# Mutating a minibinder against a Bacillota SDR oxidoreductase

The target is an SDR family NAD(P)-dependent oxidoreductase from Bacillota.

Target sequence: MNEKKYAVVTGSTKGIGKAIATKLLIEGYFVFVNYAQDEEAAAEFLKEMSGFKNQIHMIKCELASSESVSRFAIEVLKITKTIDCLVLNVGATDRTTFFSIDSKKWNYVMDVCLNAPFFLIQKLGMSLRPNRGNIIFIGSILGEYPHAFSLAYSVSKAAVHQMAKCLVKEFAPMGITVNAIAPGFVETPWQAQKSDDIKESIKSKIALHRFAEPEEVAELCWHVINNRYINGSILEISGGYCYK

Starting binder: GIQELYDSMNEWEKKAFRDFMDALEKNGKTLDELADMLRKDPHKNPELVKKAGKFFEFMHPEYFMDSDGFDVNNPDDLDALIEFLQYLAALFRQ

Predicted complex (target, then binder):
């Protein structure tokens, strides 16, 4: 009998995914940590998390096709037949303008942000059943609110939010919950490199006048895991962006 | 029009707008001429492009949510800046 709790967190060597993986490691989970290409971030993660090395399985996989998802799922299932939590955090940034985006770029964003999460749930969703686990999508406020430029990411995140709601009916008979977390601006390395005046301008549009820490998003994720009445929710965590 | 857009700006956006418009005037260029320059040779006037890019960053923070800012070497950022400049030019013509 496997007494250990298992979590899959995609895109988890940096940013929000790293904060979620770290929280789960601290709480005693065995965590499947995923990255696509960034070997430096993966190495830094392992160095930083050296005290949790027996709780980590690293999987290098670009989750962008049904074939890559199948390979990823096989690696997970070699270690454990059951998981307790599936966090779908991988995203592809796309900033191509409406009239310039071609089908390859559009399809890639959809494959990474929407299709791969769907296929991964198909492959691993039944593994959540024995422990009545959780499916958590990391969406975005960009899936809820319109903005100029780059539609593929925003549309994919809106679709992810709707997919979370739709999957409730599929997983309810198994006692599995399905939710999405929709962050706003979060203190990440990308934000740290912005000039102070840019950051102050953005903060002035946030009711709380600051960016979220990645750990605040991870804490919400932890509450979603433990509060089993939360189901079918799109949980915005933006500090009140666009409400100021 | 352009006055409506300006009135909607916060203090940092207004400063970036004025800095950009001053640089544009100093270089004797219209918004449309800058857009054409970016299509042909985006490195020709790096200081003017820097100010345009910075104003763009202020006005569209969501576009840059998962990046470190405007990058003149990124073709997508250039295309987006060109579209932004054309939008501004249209507002001035009203």
């Amino acid at each position: 009998m496997n007494e250990k709790k298992y979590a899959v967190v995609t895109g988890s060597t940096k940013g929000i995914g790293k904060a979620i993986a770290t929280k789960l490691l601290i709480e005693g989970y065995f965590v499947f940590v995923n990255y696509a290409q960034d070997e430096e971030a993966a190495a830094e993660f392992l160095k930083e998390m050296s005290g949790f090395k027996n709780q980590i399985h690293m999987i290098k996989c670009e989750l962008a096709s049904s074939e890559s998802v199948s390979r990823f799922a096989i690696e997970v299932l070699k270690i454990t037949k059951t998981i307790d939590c599936l966090v779908l955090n991988v995203g592809a940034t796309d900033r191509t303008t409406f009239f310039s985006i071609d089908s390859k770029k559009w399809n890639y964003v959809m494959d990474v942000c929407l299709n791969a999460p769907f296929f991964l749930i198909q492959k691993l969703g039944m593994s959540l059943r024995p422990n009545r686990g959780n499916i958590i999508f990391i969406g975005s406020i960009l899936g809820e609110y319109p903005h100029a430029f780059s539609l593929a990411y925003s549309v994919s995140k809106a679709a992810v939010h709707q997919m979370a709601k739709c999957l409730v009916k599929e997983f309810a008979p198994m006692g599995i919950t399905v939710n999405a977390i929709a962050p706003g601006f979060v203190e990440t390395p990308w934000q740290a490199q912005k000039s102070d005046d840019i950051k102050e301008s953005i903060k002035s549009k946030i009711a709380l006048h600051r960016f979220a820490e990645p750990e605040e998003v991870a804490e919400l994720c932890w509450h979603v895991i433990n509060n089993r009445y939360i189901n079918g929710s799109i949980l915005e965590i933006s500090g009140g962006y666009c409400y100021k | 029009g352009i006055q409506e857009l300006y009135d909607s700006m916060n203090e940092w956006e207004k400063k970036a707008f004025r800095d950009f418009m001053d640089a544009l005037e100093k270089n004797g260029k219209t918004l449309d001429e800058l857009a054409d320059m970016l299509r042909k040779d985006p490195h020709k006037n790096p200081e003017l492009v820097k100010k345009a890019g910075k104003f763009f960053e202020f006005m569209h923070p969501e576009y840059f949510m998962d990046s470190d800012g405007f990058d003149v070497n990124n073709p997508d950022d250039l295309d987006a800046l060109i579209e932004f400049l054309q939008y501004l030019a249209a507002l001035f013509r009203q």

Every structure and every effect on binding described here comes from computation, not from experiment.

## F56Y, F58L and D76Q

Q: In the binder, Phe56 rests on the target's Phe149, Phe58 on its Asp197, Ile198 and Ser201, and Asp76 on its Arg95 and Thr96, near Asp94 and paired with Lys105. Do F56Y, F58L and D76Q improve on the starting design?

A: No, predicted binding declines, so the starting design remains the working design. Gln76 hydrogen-bonds to the target's Asp94 but gives up the Lys105 salt bridge. Tyr56 loses Phe149, and Leu58 keeps only Ile198. These losses may outweigh the relief of charge repulsion.

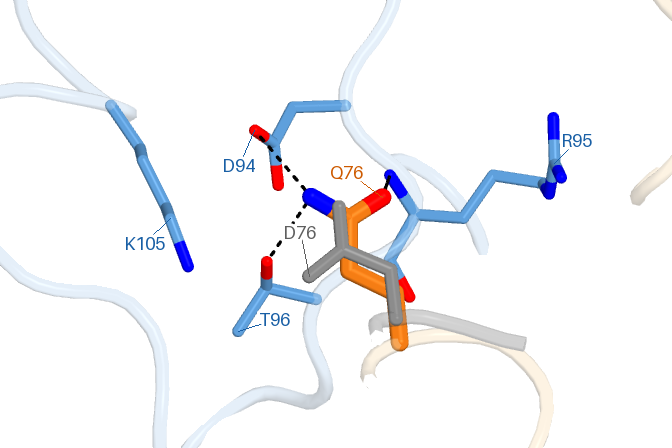
D76Q beside the target's Asp94, Arg95, Thr96 and Lys105, with the old side chain gray, the new one orange and target residues blue. These views use one predicted model apiece and draw its polar contacts as dashes; the text follows the consensus of the predictions, so the two can differ.

## F58V and N74Q

Q: The binder's Phe58 covers the target's Asp197, Ile198 and Ser201, while its loop residue Asn74 grazes Arg95. Do F58V and N74Q affect binding?

A: They seem to: modelled binding weakens, and both are dropped. Val58 reaches only the target's Ile198, and Gln74 makes no lasting contact. Valine may be too short here, and its branching suits a helix poorly.

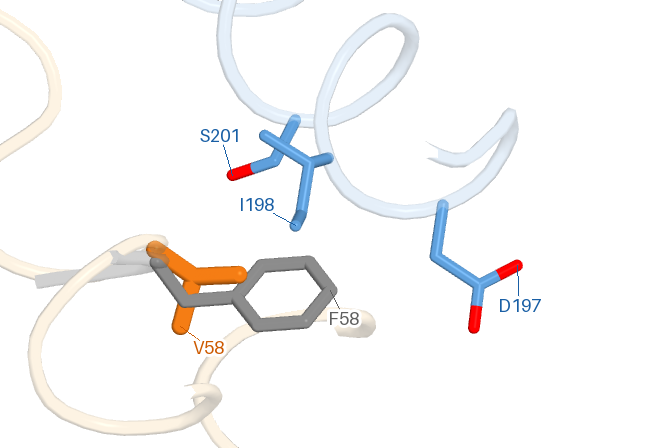
F58V with the target's Asp197, Ile198 and Ser201.

## F58L and D66Q

Q: F58L shrinks that same binder ring, and D66Q replaces a loop aspartate lying against the target's Thr93. Is this variant worth synthesizing for tighter binding?

A: Likely yes: it is predicted to bind better and becomes the working design. Gln66 reaches beyond the target's Thr93 to Trp190 and Tyr153, hydrogen-bonding to the tyrosine. Leu58 touches only Ile198, so the longer, neutral glutamine is the likelier source of the gain, though it is not tested alone.

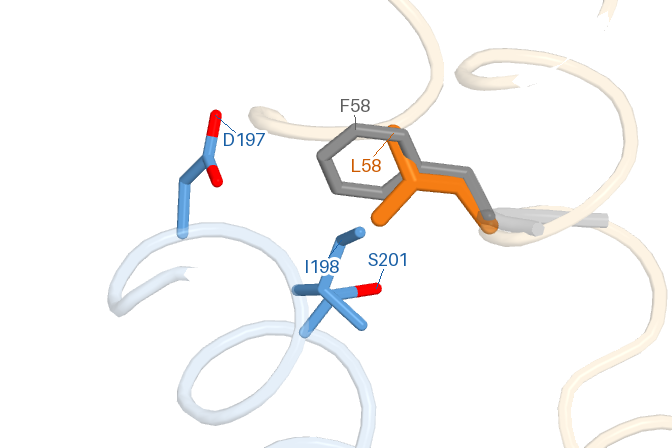
F58L with the target's Asp197, Ile198 and Ser201.

## H60M and D77Q

Q: The binder's His60 leans on the target's Phe149, and its Asp77 forms a salt bridge with Arg95. Do H60M and D77Q improve on the working design?

A: No, computed binding declines, and neither is kept. Met60 still meets the target's Phe149, but Gln77 only brushes Arg95. Losing the charge pair is a plausible cause.

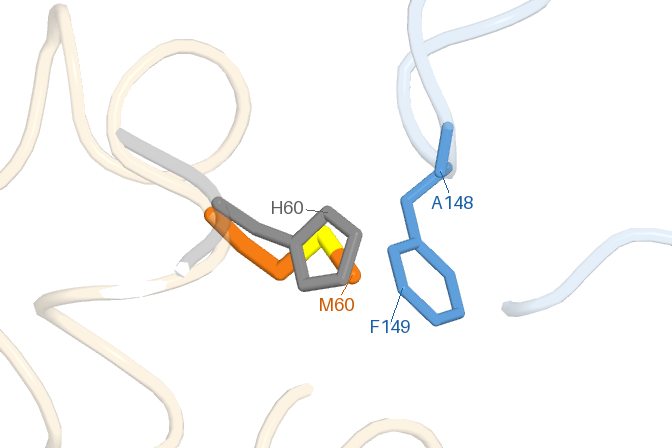
H60M with the target's Ala148 and Phe149.

## E13N and D68K

Q: The binder's Glu13 pairs with the target's Lys205, and its loop residue Asp68 sits against Gln193. Do E13N and D68K change binding?

A: Apparently so: predicted binding weakens sharply, and both are discarded. Asn13 trades the salt bridge for a hydrogen bond to the target's Ser201. Lys68 adds contact with Trp190, but the binder's loop loses backbone hydrogen bonds to Arg95 and Lys194. Both mutations remove negative charge near basic target residues, which may be costly.

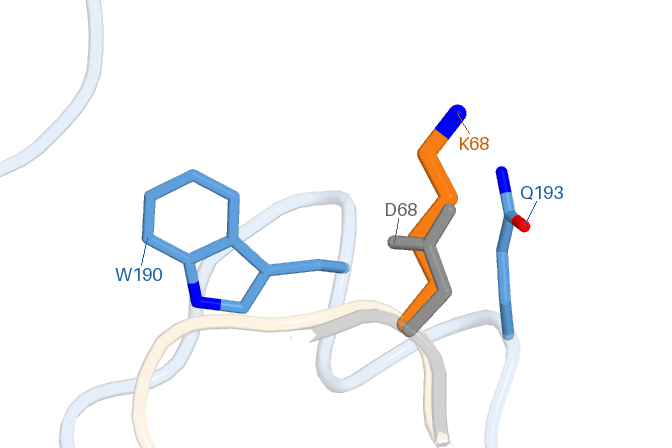
D68K with the target's Trp190 and Gln193.

## N10Q and Q66A

Q: The binder's Asn10 hydrogen-bonds to the target's Ser201 and Ser204, and its Gln66 contacts Thr93, Tyr153 and Trp190. Are N10Q and Q66A worth making?

A: No, the variant is expected to bind far worse and is set aside. The model cannot place it reliably, so its contacts are unknown. Alanine cannot supply glutamine's hydrogen bond, and an amide on a longer arm may miss the serines.

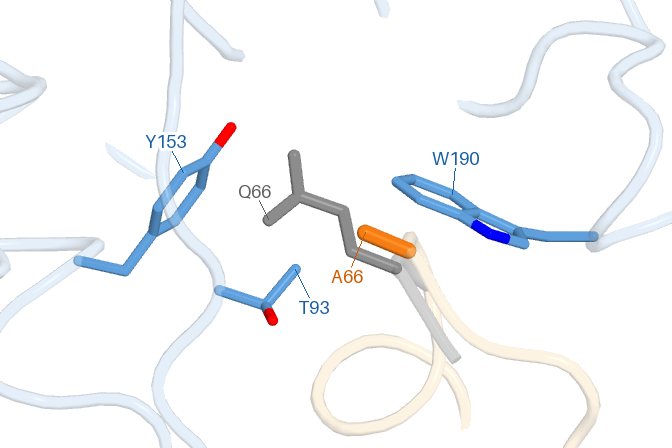
Q66A with the target's Thr93, Tyr153 and Trp190.

## W12N and L58I

Q: The binder's Trp12 lies across the target's helix at Asp197, Glu200, Ser201 and Ser204, and its Leu58 touches Ile198. Is binding better with W12N and L58I?

A: No, it declines in the prediction, and the working design stands. Ile58 adds the target's Ser201, while Asn12 touches Ser201 and bonds to Ser204. However, the binder's Asn10 loses both serine bonds. A small amide probably cannot replace tryptophan's broad face.

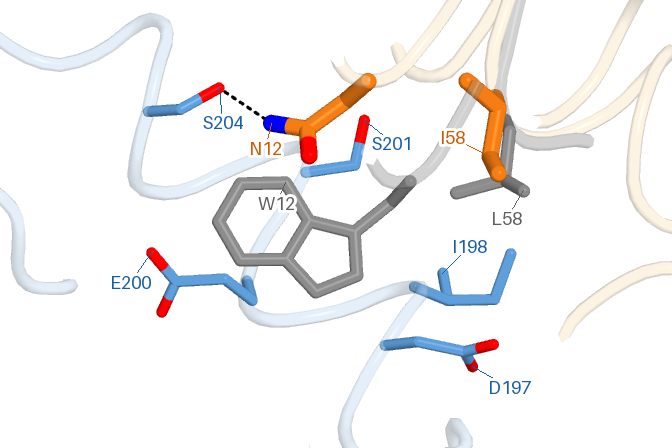
W12N and L58I with the target's Asp197, Ile198, Glu200, Ser201 and Ser204.

## N10K and E57V

Q: The binder's Asn10 bonds to the target's Ser201 and Ser204, and its helical Glu57 rests on Ile198. Do N10K and E57V make a difference?

A: They seem to: computed binding falls steeply, and neither is retained. No dependable pose emerges. Lysine may be too long for the serines and would bring positive charge near the target's Lys205, but the valine could also contribute.

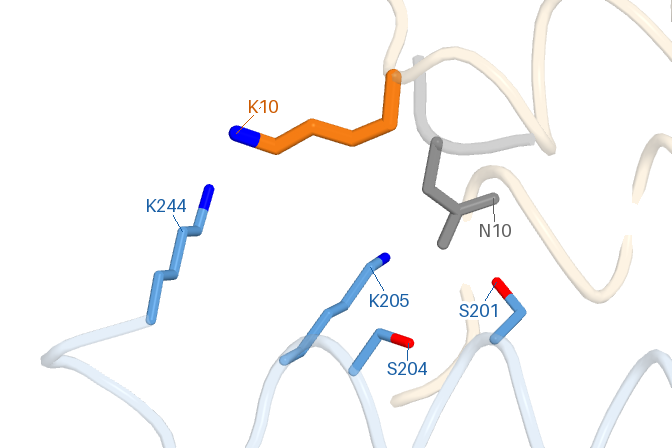
N10K with the target's Ser201, Ser204, Lys205 and Lys244.

## K54R and L58Y

Q: On one binder helix, Lys54 pairs with the target's Asp197 and Leu58 meets Ile198. Would K54R with L58Y be worth synthesizing?

A: No, predicted binding is much worse, so both are left behind. Tyr58 regains the target contacts that phenylalanine had, but Arg54 misses Asp197 and merely skims Ser195 and Ile198. Keeping a charge does not guarantee keeping its salt bridge, and that loss may matter here.

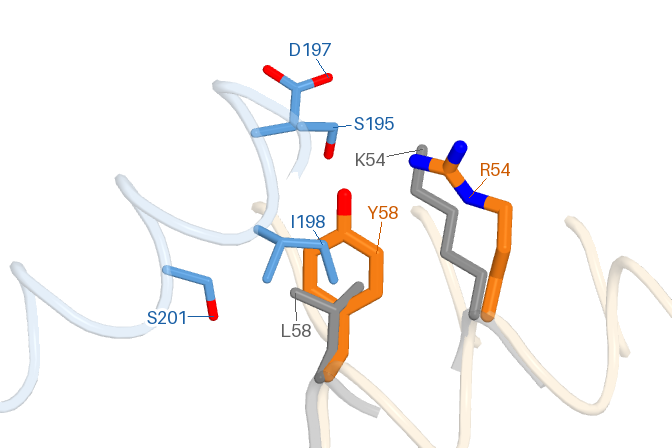
L58Y and K54R with the target's Ser195, Asp197, Ile198 and Ser201.

## E25K and E83I

Q: The binder's Glu25 has no regular contact with the target, while its helical Glu83 touches the target's Thr97. Do E25K and E83I improve on the working design?

A: Yes, modelled binding improves, and both are carried forward. Ile83 packs against the target's Thr97 and Phe149, and the binder's Asp79 gains hydrogen bonds to Thr97 and Ser100. Lys25 stays out of contact, which suggests that the benefit comes from a hydrophobic side chain beside the aromatic ring.

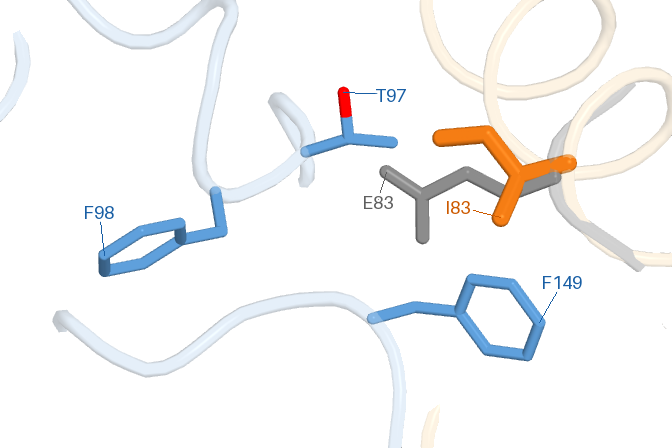
E83I with the target's Thr97, Phe98 and Phe149.

## N10R and F64L

Q: The binder's Asn10 bonds to the target's Ser201 and Ser204. Its Phe64 lies against Arg95 and bonds through its backbone to Lys194. Do N10R and F64L affect binding?

A: It appears so: predicted binding drops heavily, and both are rejected. The variant's position is too uncertain to read contacts from. Every replacement tried for Asn10 is longer and accompanies such a result, hinting at a need for a short side chain, though each comes with another mutation.

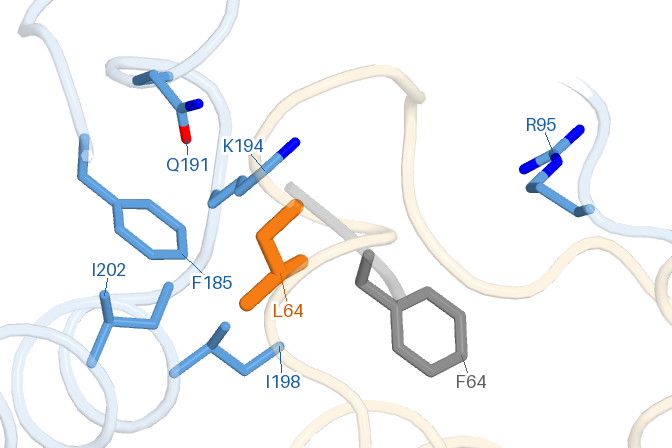
F64L with the target's Arg95, Phe185, Gln191, Lys194, Ile198 and Ile202.

## R18L and Q66D

Q: The binder's Arg18 makes no persistent target contact, while its Gln66 reaches the target's Thr93, Tyr153 and Trp190. Is a variant with R18L and Q66D worth making?

A: No, it is expected to bind worse and is not adopted. Asp66 touches only the target's Thr93, and the binder's Tyr63, Phe64 and Ser67 each lose an interaction with Arg95. Leu18 makes no contact either, so Gln66 probably helps seat the whole loop.

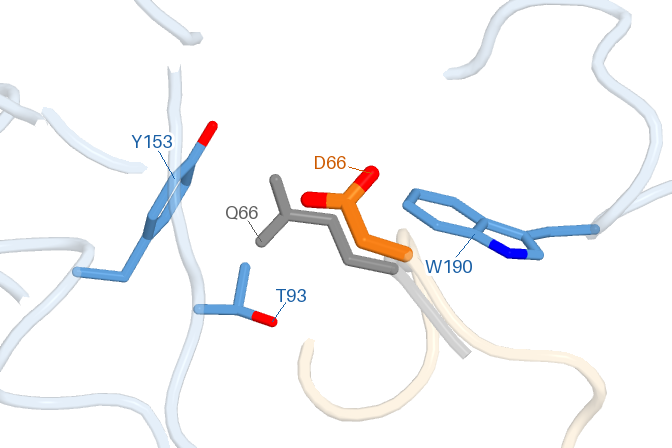
Q66D with the target's Thr93, Tyr153 and Trp190.

## E13Y and F64L

Q: The binder's Glu13 pairs with the target's Lys205, and its Phe64 contacts Arg95 and Lys194. Do E13Y and F64L give better binding?

A: No, computed binding declines greatly, with no trustworthy pose, and the working design is unchanged. Tyrosine cannot form the salt bridge, and leucine lacks a flat ring to lay against arginine. Both positions also change in earlier variants with large predicted losses, so either could be responsible.

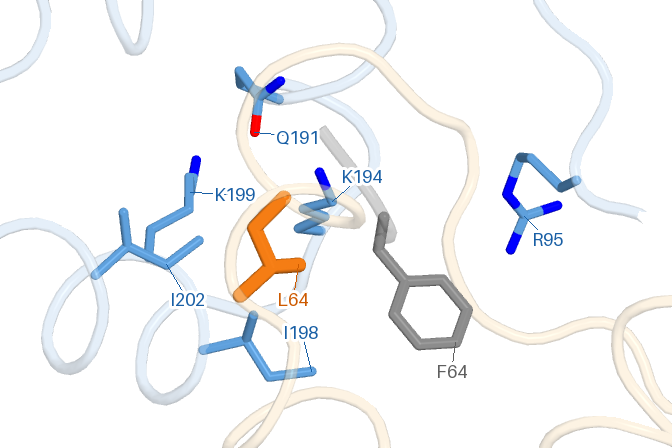
F64L, laid onto the earlier design's pose, with the target's Arg95, Gln191, Lys194, Ile198, Lys199 and Ile202.

## Q66D and D76N

Q: The binder's Gln66 bonds to the target's Tyr153, and its Asp76 bonds to Thr96 near the like-charged Asp94. Do Q66D and D76N alter binding?

A: They seem to: predicted binding weakens, and neither stays. Asn76 keeps the bond to the target's Thr96 without the repulsion. Asp66 touches Thr93 and Trp190 but misses Tyr153, and the loop again loosens around Arg95. That recurring pattern points toward position 66.

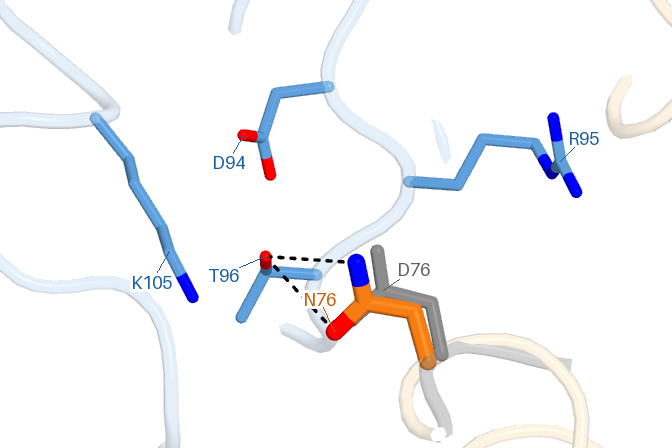
D76N with the target's Asp94, Arg95, Thr96 and Lys105.

## E57R, L58I and H60Q

Q: The binder's Glu57 and Leu58 both rest on the target's Ile198, and its His60 on Phe149. Do E57R, L58I and H60Q merit synthesis?

A: No, modelled binding is far worse, and all are dropped. The old contacts persist and Ile58 adds the target's Ser201, but Arg57 brings positive charge close to Lys194. That repulsion may be what rearranges the binder's loop, which loses some interactions with Arg95 and Gln193 while gaining others.

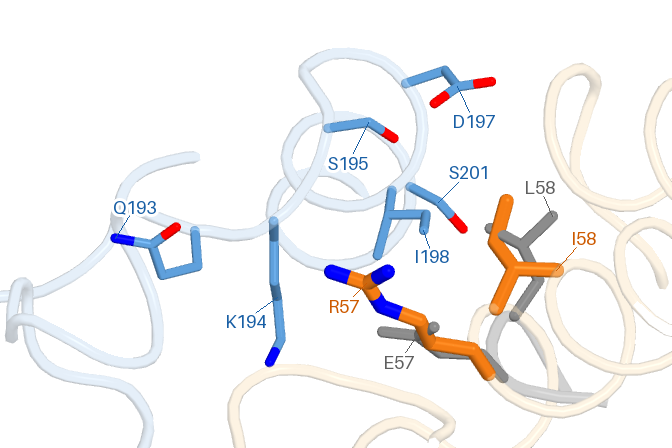
L58I and E57R with the target's Gln193, Lys194, Ser195, Asp197, Ile198 and Ser201.

## H60F, Q66D and D76N

Q: The binder's His60 touches the target's Phe149, its Gln66 bonds to Tyr153, and its Asp76 bonds to Thr96. Do H60F, Q66D and D76N improve on the working design?

A: No, predicted binding declines, and none is kept. Phe60 adds the target's Ala148, and Asn76 holds Thr96. Asp66 reaches only Thr93, with the same loop losses at Arg95, which the extra packing apparently cannot offset.

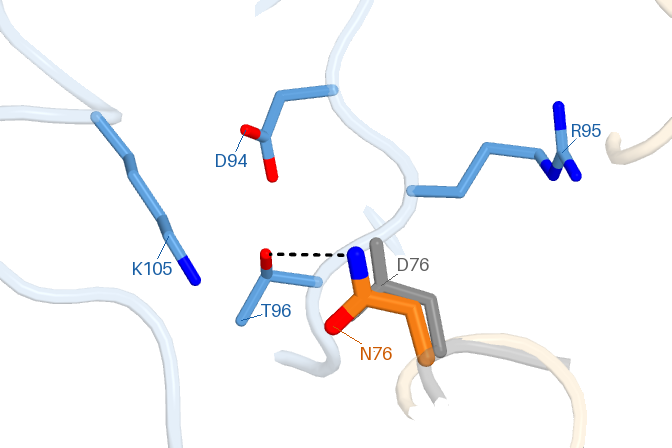
D76N with the target's Asp94, Arg95, Thr96 and Lys105.

## D68P, N74D and Y87R

Q: The binder's Asp68 touches the target's Gln193, its Asn74 grazes Arg95, and its Tyr87 has no stable contact. Do D68P, N74D and Y87R influence binding?

A: They seem to: computed binding improves, and this becomes the working design. Asp74 forms a salt bridge with the target's Arg95, Pro68 keeps Gln193, and Arg87 lightly brushes Ala148 and Phe149. The new charge pair and a stiffer loop are both plausible reasons, but cannot be separated.

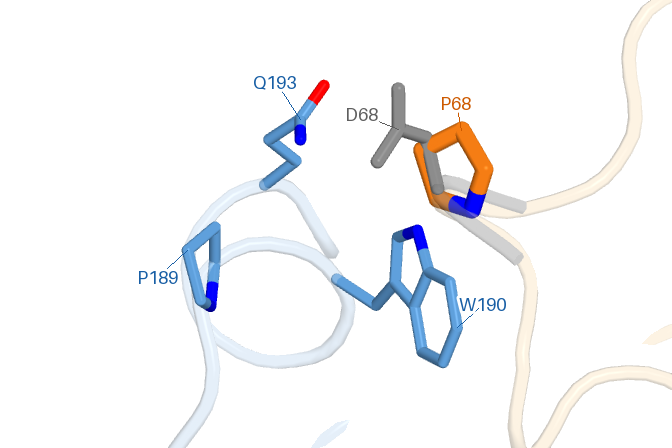
D68P with the target's Pro189, Trp190 and Gln193.

## Y63N, P68G and R87M

Q: The binder's Tyr63 packs against the target's Arg95, Phe149 and Ser150 and hydrogen-bonds with Arg95. Its Pro68 touches Gln193, and its Arg87 skims Ala148 and Phe149. Are Y63N, P68G and R87M worth making?

A: No, the variant is predicted to bind much worse and is discarded. Met87 packs on the target's Phe149, and Asn63 bonds to the backbone of Phe149 and Ser150 but leaves Arg95. Gly68 makes only faint contacts, and the binder's Gln66 loses its hydrogen bonds. Removing the ring and adding flexibility probably unseat the loop.

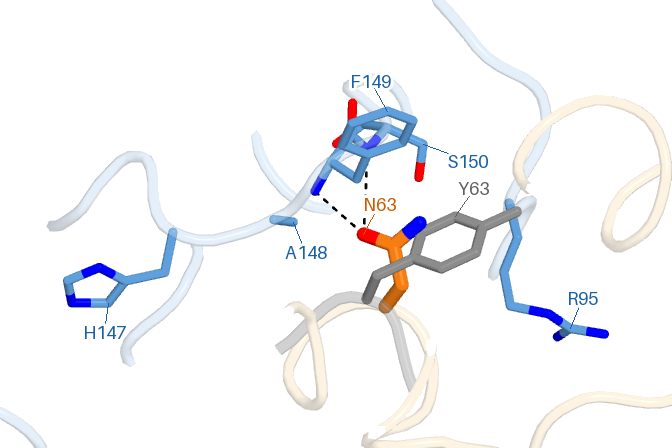
Y63N with the target's Arg95, His147, Ala148, Phe149 and Ser150.

## What this target wants from a binder

The best design carries E25K, F58L, D66Q, D68P, N74D, E83I and Y87R, and is predicted to bind far better than the start, with a confidently modelled interface.

Its sequence: GIQELYDSMNEWEKKAFRDFMDALKKNGKTLDELADMLRKDPHKNPELVKKAGKFFELMHPEYFMQSPGFDVNDPDDLDALIIFLQRLAALFRQ

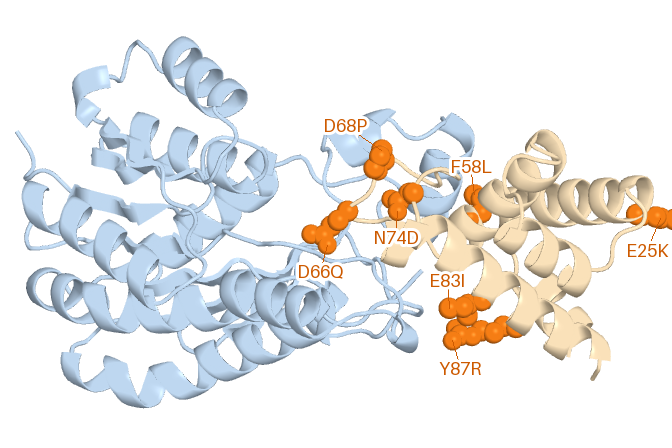
The whole final complex, with the target pale blue, the binder pale orange and side chains that differ from the start as orange spheres.

Mutations always come in groups here, so preferences at single positions are inferences. The predictions favor a firmly seated binder loop, with aromatic Tyr63 and Phe64 against the target's Arg95, a long neutral Gln66 reaching Tyr153 and Trp190, and proline at 68. The loop's Glu62 and Met65, never varied, contact the patch around the target's Leu142.

Around the target's Arg95, the predictions favor acidic binder residues at 74 and 77. Beside its Phe149, they favor hydrophobic packing from Phe56 and Ile83. Along the target's helix from Asp197 to Lys205, they favor a short amide at binder position 10, a broad ring at 12, and the salt bridges of Glu13 and Lys54, with leucine sufficient at 58.

They disfavor lengthening the binder's Asn10, shortening Gln66, removing the loop's aromatic rings, breaking salt bridges, and placing positive charge at 57 or 68.